# A nanobody against a bacterial OmpA-like domain

The target was a bacterial OmpA-like domain-containing protein.

Target sequence: MRQLTEITVSGYFSQEIDFPAVLQRQSQALQDLVRDEVIAPLAGAETVPGDGKFCVVTIIGHSDRVDTPGLTSEQRRAQELNASQLRAESAQAFLFSELFALVQGAGGTPPVDLASTQNGAIWTVAVGAADLIHTVPANETQRRENRRVVFQVSAFTP

Starting nanobody, numbered sequentially rather than by an antibody scheme: QLQLVESGGGLVQPGGSLRLSCEASGFIFSKNPLYWYRQAPGKQRELVAFIFINGFTIYADSVKGRFTISRDNAKNTVYLQMNSLRPEDTAIYYCAKDDDDEEDKRYYWGKGTPVTVSS

Modelled complex:
Amino acid sequence: MRQLTEITVSGYFSQEIDFPAVLQRQSQALQDLVRDEVIAPLAGAETVPGDGKFCVVTIIGHSDRVDTPGLTSEQRRAQELNASQLRAESAQAFLFSELFALVQGAGGTPPVDLASTQNGAIWTVAVGAADLIHTVPANETQRRENRRVVFQVSAFTP
Amino acid sequence: QLQLVESGGGLVQPGGSLRLSCEASGFIFSKNPLYWYRQAPGKQRELVAFIFINGFTIYADSVKGRFTISRDNAKNTVYLQMNSLRPEDTAIYYCAKDDDDEEDKRYYWGKGTPVTVSS
Repeated sequence: MRQLTEITVSGYFSQEIDFPAVLQRQSQALQDLVRDEVIAPLAGAETVPGDGKFCVVTIIGHSDRVDTPGLTSEQRRAQELNASQLRAESAQAFLFSELFALVQGAGGTPPVDLASTQNGAIWTVAVGAADLIHTVPANETQRRENRRVVFQVSAFTP
Repeated sequence: QLQLVESGGGLVQPGGSLRLSCEASGFIFSKNPLYWYRQAPGKQRELVAFIFINGFTIYADSVKGRFTISRDNAKNTVYLQMNSLRPEDTAIYYCAKDDDDEEDKRYYWGKGTPVTVSS
């Protein structure tokens, strides 16, 4: 059975990149969704490699539009890309740490790094401010909605 | 308690150099981007340079190529090396950090260090 899931975690403060801190501020329901729909399939794919389970997670990092006075357009786009990249990488590191702990706790042999996974993969894509939810944000709440990571999960169970 | 303390300002002739320092405490320095701003008399405070946690830097057009921002996480210190100084660089220079707890975009500011460039 193949499943495709998309989960968005938003609400980063300006220049914040630390995904665990952002996740901890989310509702319990969203924290549970990340645990159950992103982390658990990854761990399941790595716990018993011969059982035919696979899981690929793509983490898309996003920024808000940088409008700091005195910066050029090129500098703003570069900062947007940098922030989105760091957000995706922070989320990737978090997923790997959780994957490691769950595989080990289930009696499997956890991968030593991201390159060592056999049936699971965690990829990152940084898009800067190329895909804004709010193209002209009216307030900081809308800006924090632009600052997000999106988990795209492709899982397969026989 | 959060503190940002600037030093290294002074009087210098045009074409000269100064190195500003900002010593920080009361927050996890390595997880925070840092800014240098300046304010000349009668003018609004303006961005000079920005350094992110991974060493990525941004400079205002007016100082690009002349100023260099850097950080030393072991010393909780951000620096501004100012070369080829001009009279229009005369200002009070402020170290700043984003206010993580604010709904509005605000900064914590140091007290500033004055820089005078005069012929």

All structures and outcomes here were predicted rather than measured, and real binding may differ.

## CDR2 and CDR3 on the target's helices and loops

Predicted affinity after Y59W, in CDR2, stood below that of the starting design. Y59 had made a backbone hydrogen bond to the target's Q75, and the variant could not be placed reliably. A backbone bond need not depend on the side chain, so this contact did not explain the loss.

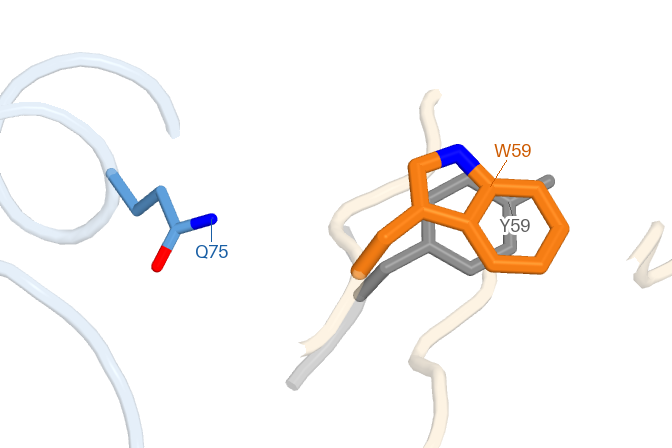
Y59W beside target Q75, with the old side chain gray, the new one orange and the target blue. Throughout, dashed lines are the polar contacts of just the one model drawn; the text counts only contacts that most of the models share.

When Y35A in CDR1 was made with D100G and E103D in CDR3, predicted binding went far down. Y35 and D100 had only grazed the target's Q15 and F13, whereas E103 had formed a salt bridge with its R144. A shorter acid may have fallen out of reach, but with three changes and no dependable pose, the cause stayed open.

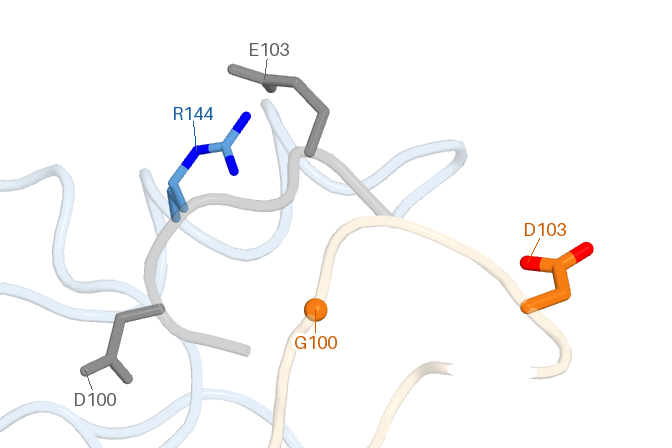
D100G and E103D with target R144, the variant laid onto the earlier pose.

Modelling placed F56V far below the starting design. This CDR2 ring had lain against the target's helical residues A78, Q79 and N82. Valine, short and branched, probably could not cover that surface, and no convincing complex emerged.

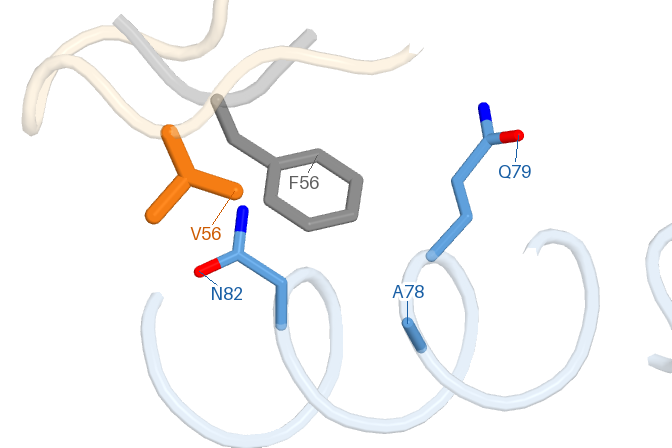
F56V with target A78, Q79 and N82.

Together, Y59W, D100W and K105D were predicted to strengthen binding, and this became the working design. W59 kept the backbone bond to target Q75. Where D100 had hardly made contact, W100 packed against the target's loop residues F13 and E16 and hydrogen-bonded to the backbone of its S14. K105 had only brushed the target, but D105 bonded to that same backbone and formed a salt bridge with target R147, although it lay against the like-charged E140. Since Y59W alone had hurt, the gain probably came from CDR3.

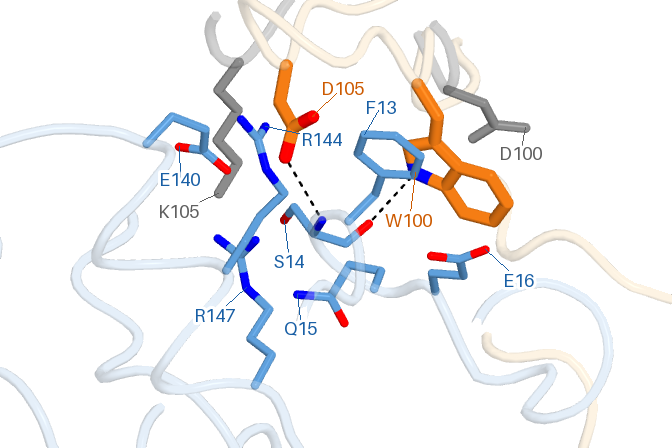
K105D and D100W among target F13, S14, E16, E140 and R147.

## The CDR2 face around positions 50 and 52

F50K left expected affinity greatly diminished against the working design. F50 had rested on the target's Q15 and Q79, and the lysine variant had no reliable pose. I would read this as the cost of bringing a charge into a packed site without an acidic partner.

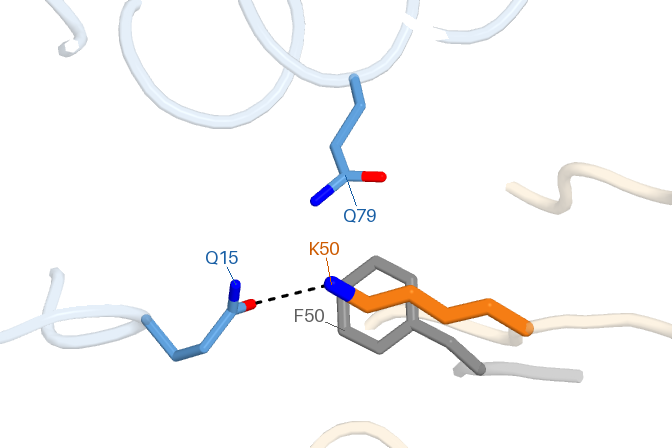
F50K with target Q15 and Q79.

The design carrying F50I, F52V and N54H gave a large predicted loss. Besides the contacts of F50, it put at risk the packing of F52 against target N82, A83 and L86, and the hydrogen bond from N54 to target N82. The complex could not be modelled with confidence, and the three effects could not be separated.

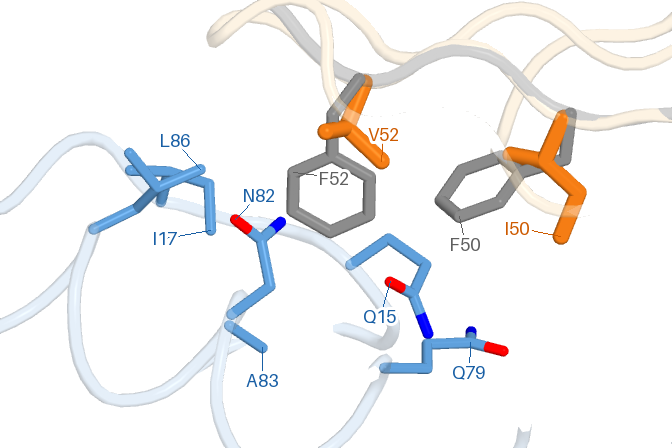
F52V and F50I laid onto the earlier pose, near target Q15, Q79, N82 and L86.

Computed affinity after F52I alone also stood far below that of the working design. No trustworthy pose remained. Isoleucine is hydrophobic too, so the target's N82, A83 and L86 seemed to need the reach or flat face of the ring.

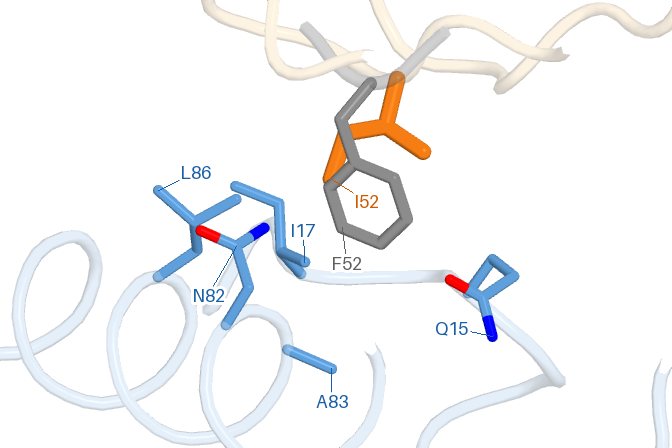
F52I with target Q15, I17, N82, A83 and L86.

## CDR1, CDR3 and their neighbours

With I28T, E102D and Y107K made together, predicted binding went up, and all three were carried forward. Neither position 28 in CDR1 nor 107 in CDR3 touched the target steadily, before or after. E102 had made a backbone hydrogen bond to target R144, while D102 only skimmed R144 and F13. The contacts did not account for this gain.

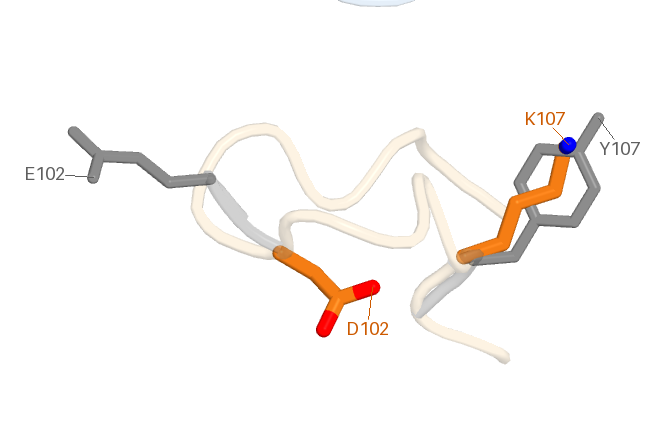
E102D and Y107K, with the old binder laid onto the new pose and no target residue near enough to draw.

The prediction put P33A, F56L and D105P far below the working design. A33 lost the proline's contact with target Q15, and L56 kept only N82 of the ring's helical patch. P105 still lay against target E140 but no longer against S14. Nearby, F52 came off target L86 and I58 off target Q79, suggesting a broadly loosened interface despite some new contacts.

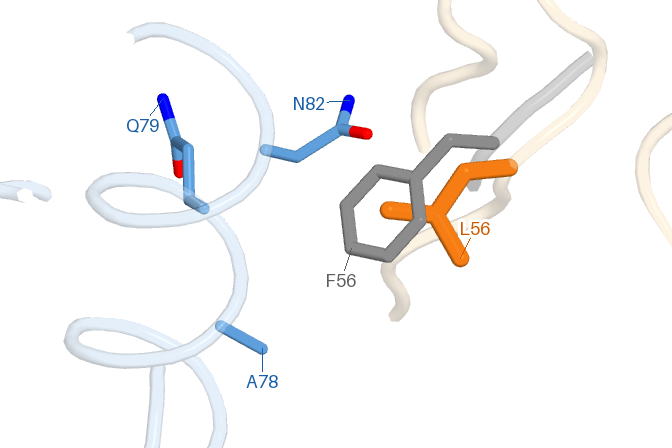
F56L against target A78, Q79 and N82.

The reversion W100D was predicted to weaken binding sharply. It removed the indole that had covered the target's F13 and E16, and the binder no longer settled into a credible pose. An acid near E16 may also have been repelled. This single change gave direct support to W100 as an anchor.

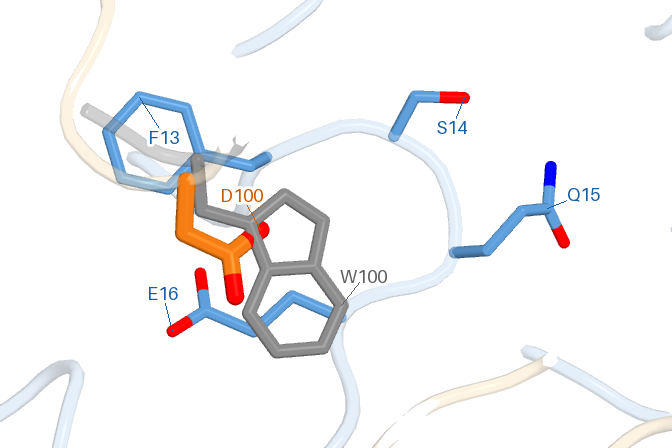
W100D laid onto the earlier pose, with target F13, S14, Q15 and E16.

## The aromatic contacts of CDR2 and CDR3

F50Y left modelled affinity diminished relative to the working design. The tyrosine still packed against target Q79 but lost Q15. Its added hydroxyl may have been too polar or too bulky for the site.

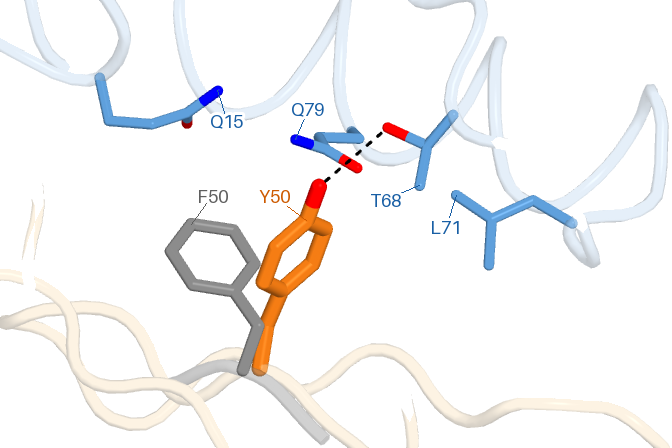
F50Y among target Q15, T68, L71 and Q79.

Combining W59Y, W100Y and D105P brought a large predicted loss. Yet Y59 kept the backbone bond to target Q75, and Y100 packed against the target's F13, S14 and E16, hydrogen-bonding to the backbone of the latter two. P105 again lost target S14, and proline may have constrained CDR3 unfavorably, but the contacts explained little of so large a drop.

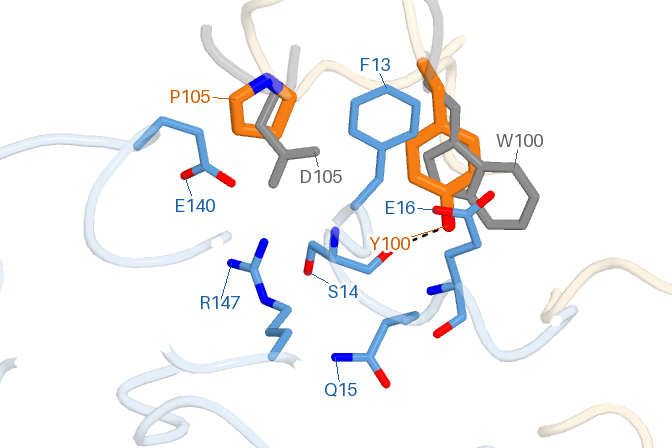
W100Y and D105P with target F13, S14, E16, E140 and R147.

Expected affinity after F52S, F56S and D105E stood far below that of the working design. F52 had covered target Q15 and L86, and F56 the patch from A78 to N82. Small polar serines presumably replaced neither, and no reliable pose was found. Any effect of lengthening the acid beside target E140 was obscured.

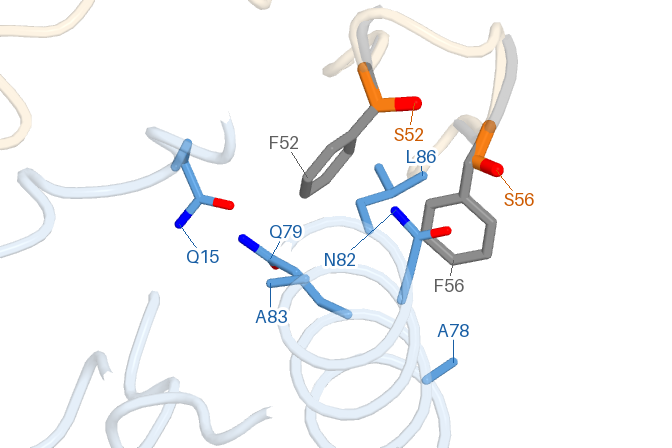
F52S and F56S laid onto the earlier pose, with target Q15, A78, Q79, N82 and L86.

When F50L was made alone, predicted binding rose, and the change joined the working design. L50 kept target Q79 and lost Q15, just as tyrosine had, so losing Q15 could not by itself explain either outcome. Elsewhere, F52 gained target N82, I58 gained A78 and the framework's D61 gained T72, while F56 gave up Q79. A smaller, still nonpolar side chain may have let this face settle more closely.

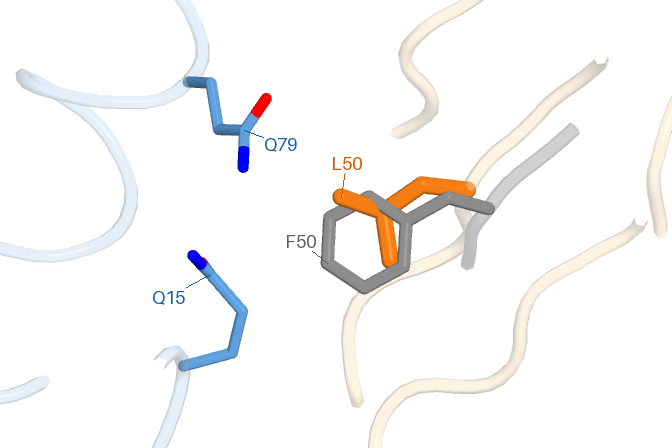
F50L with target Q15 and Q79.

Modelling placed W100L far below this new working design. The tryptophan had spanned the target's F13, Q15 and E16 and bonded to the S14 backbone, and leucine yielded no dependable complex. Hydrophobicity alone appeared insufficient, since leucine has neither a broad ring nor a side-chain hydrogen-bond donor.

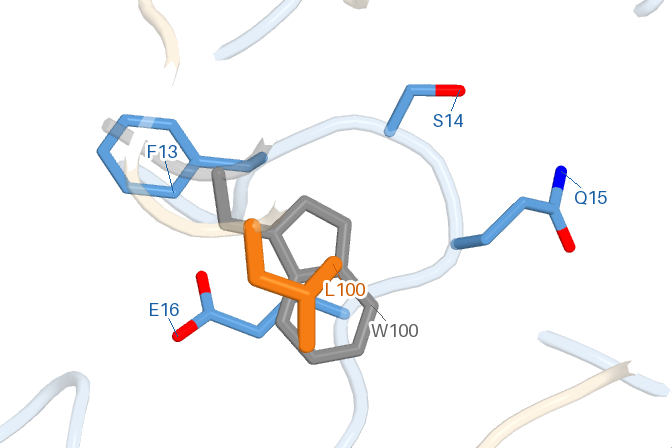
W100L with target F13, S14, Q15 and E16.

P33N, W59N and W100Y together were predicted to weaken binding greatly. N33 scarcely reached target Q15, and N59 kept the backbone bond to target Q75 but lost the packing there. Y100 lay against target F13 and E16 without the Q15 contact or the bond to the S14 backbone, which D105 also lost. Tyrosine at 100 was never tried alone, so its share remained uncertain.

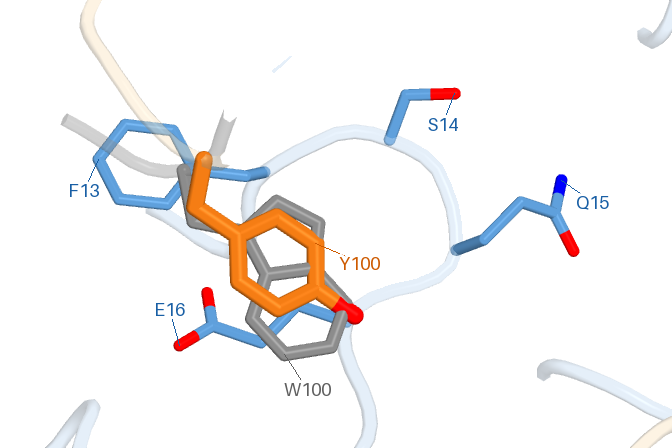
W100Y with target F13, S14, Q15 and E16.

## The whole interface

The best design was the one completed by F50L, which also carried I28T, Y59W, D100W, E102D, K105D and Y107K. It was predicted to bind far better than the start, with moderate confidence in the modelled interface.

Final sequence: QLQLVESGGGLVQPGGSLRLSCEASGFTFSKNPLYWYRQAPGKQRELVALIFINGFTIWADSVKGRFTISRDNAKNTVYLQMNSLRPEDTAIYYCAKDDWDDEDDRKYWGKGTPVTVSS

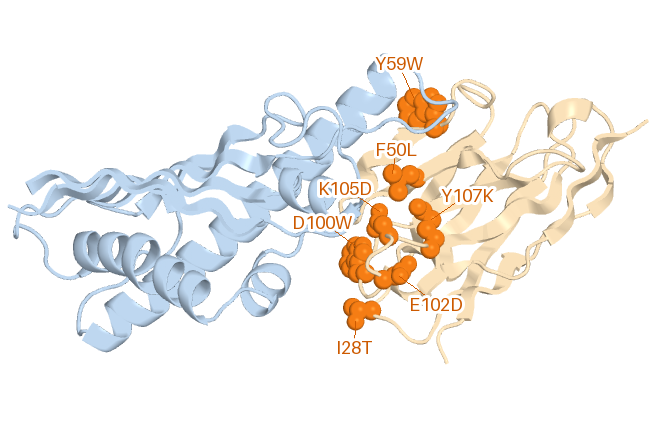
The final complex, with the target pale blue, the binder pale orange and side chains that differ from the start as orange spheres.

On the target's helical surface from Q75 to L86, the predictions favored a largely nonpolar CDR2, with phenylalanines at 52 and 56 and leucine at 50. I58 added packing and N54 a hydrogen bond to target N82, though neither was tested alone. On the target's loop from F13 to E16, they favored tryptophan at binder position 100, which offered both a broad ring and a hydrogen bond. Aspartate at 105, linking target S14 and R147, fitted well, as did P33 against target Q15 and W59 against target Q75, but support for these came only from combined changes, and Y59W alone had been unfavorable.

The changes to avoid, by these predictions, were smaller side chains in place of the rings at 52 and 56, lysine or tyrosine at 50, and aspartate or leucine at 100. Proline at 105 also deserved caution, since both designs that carried it fared poorly.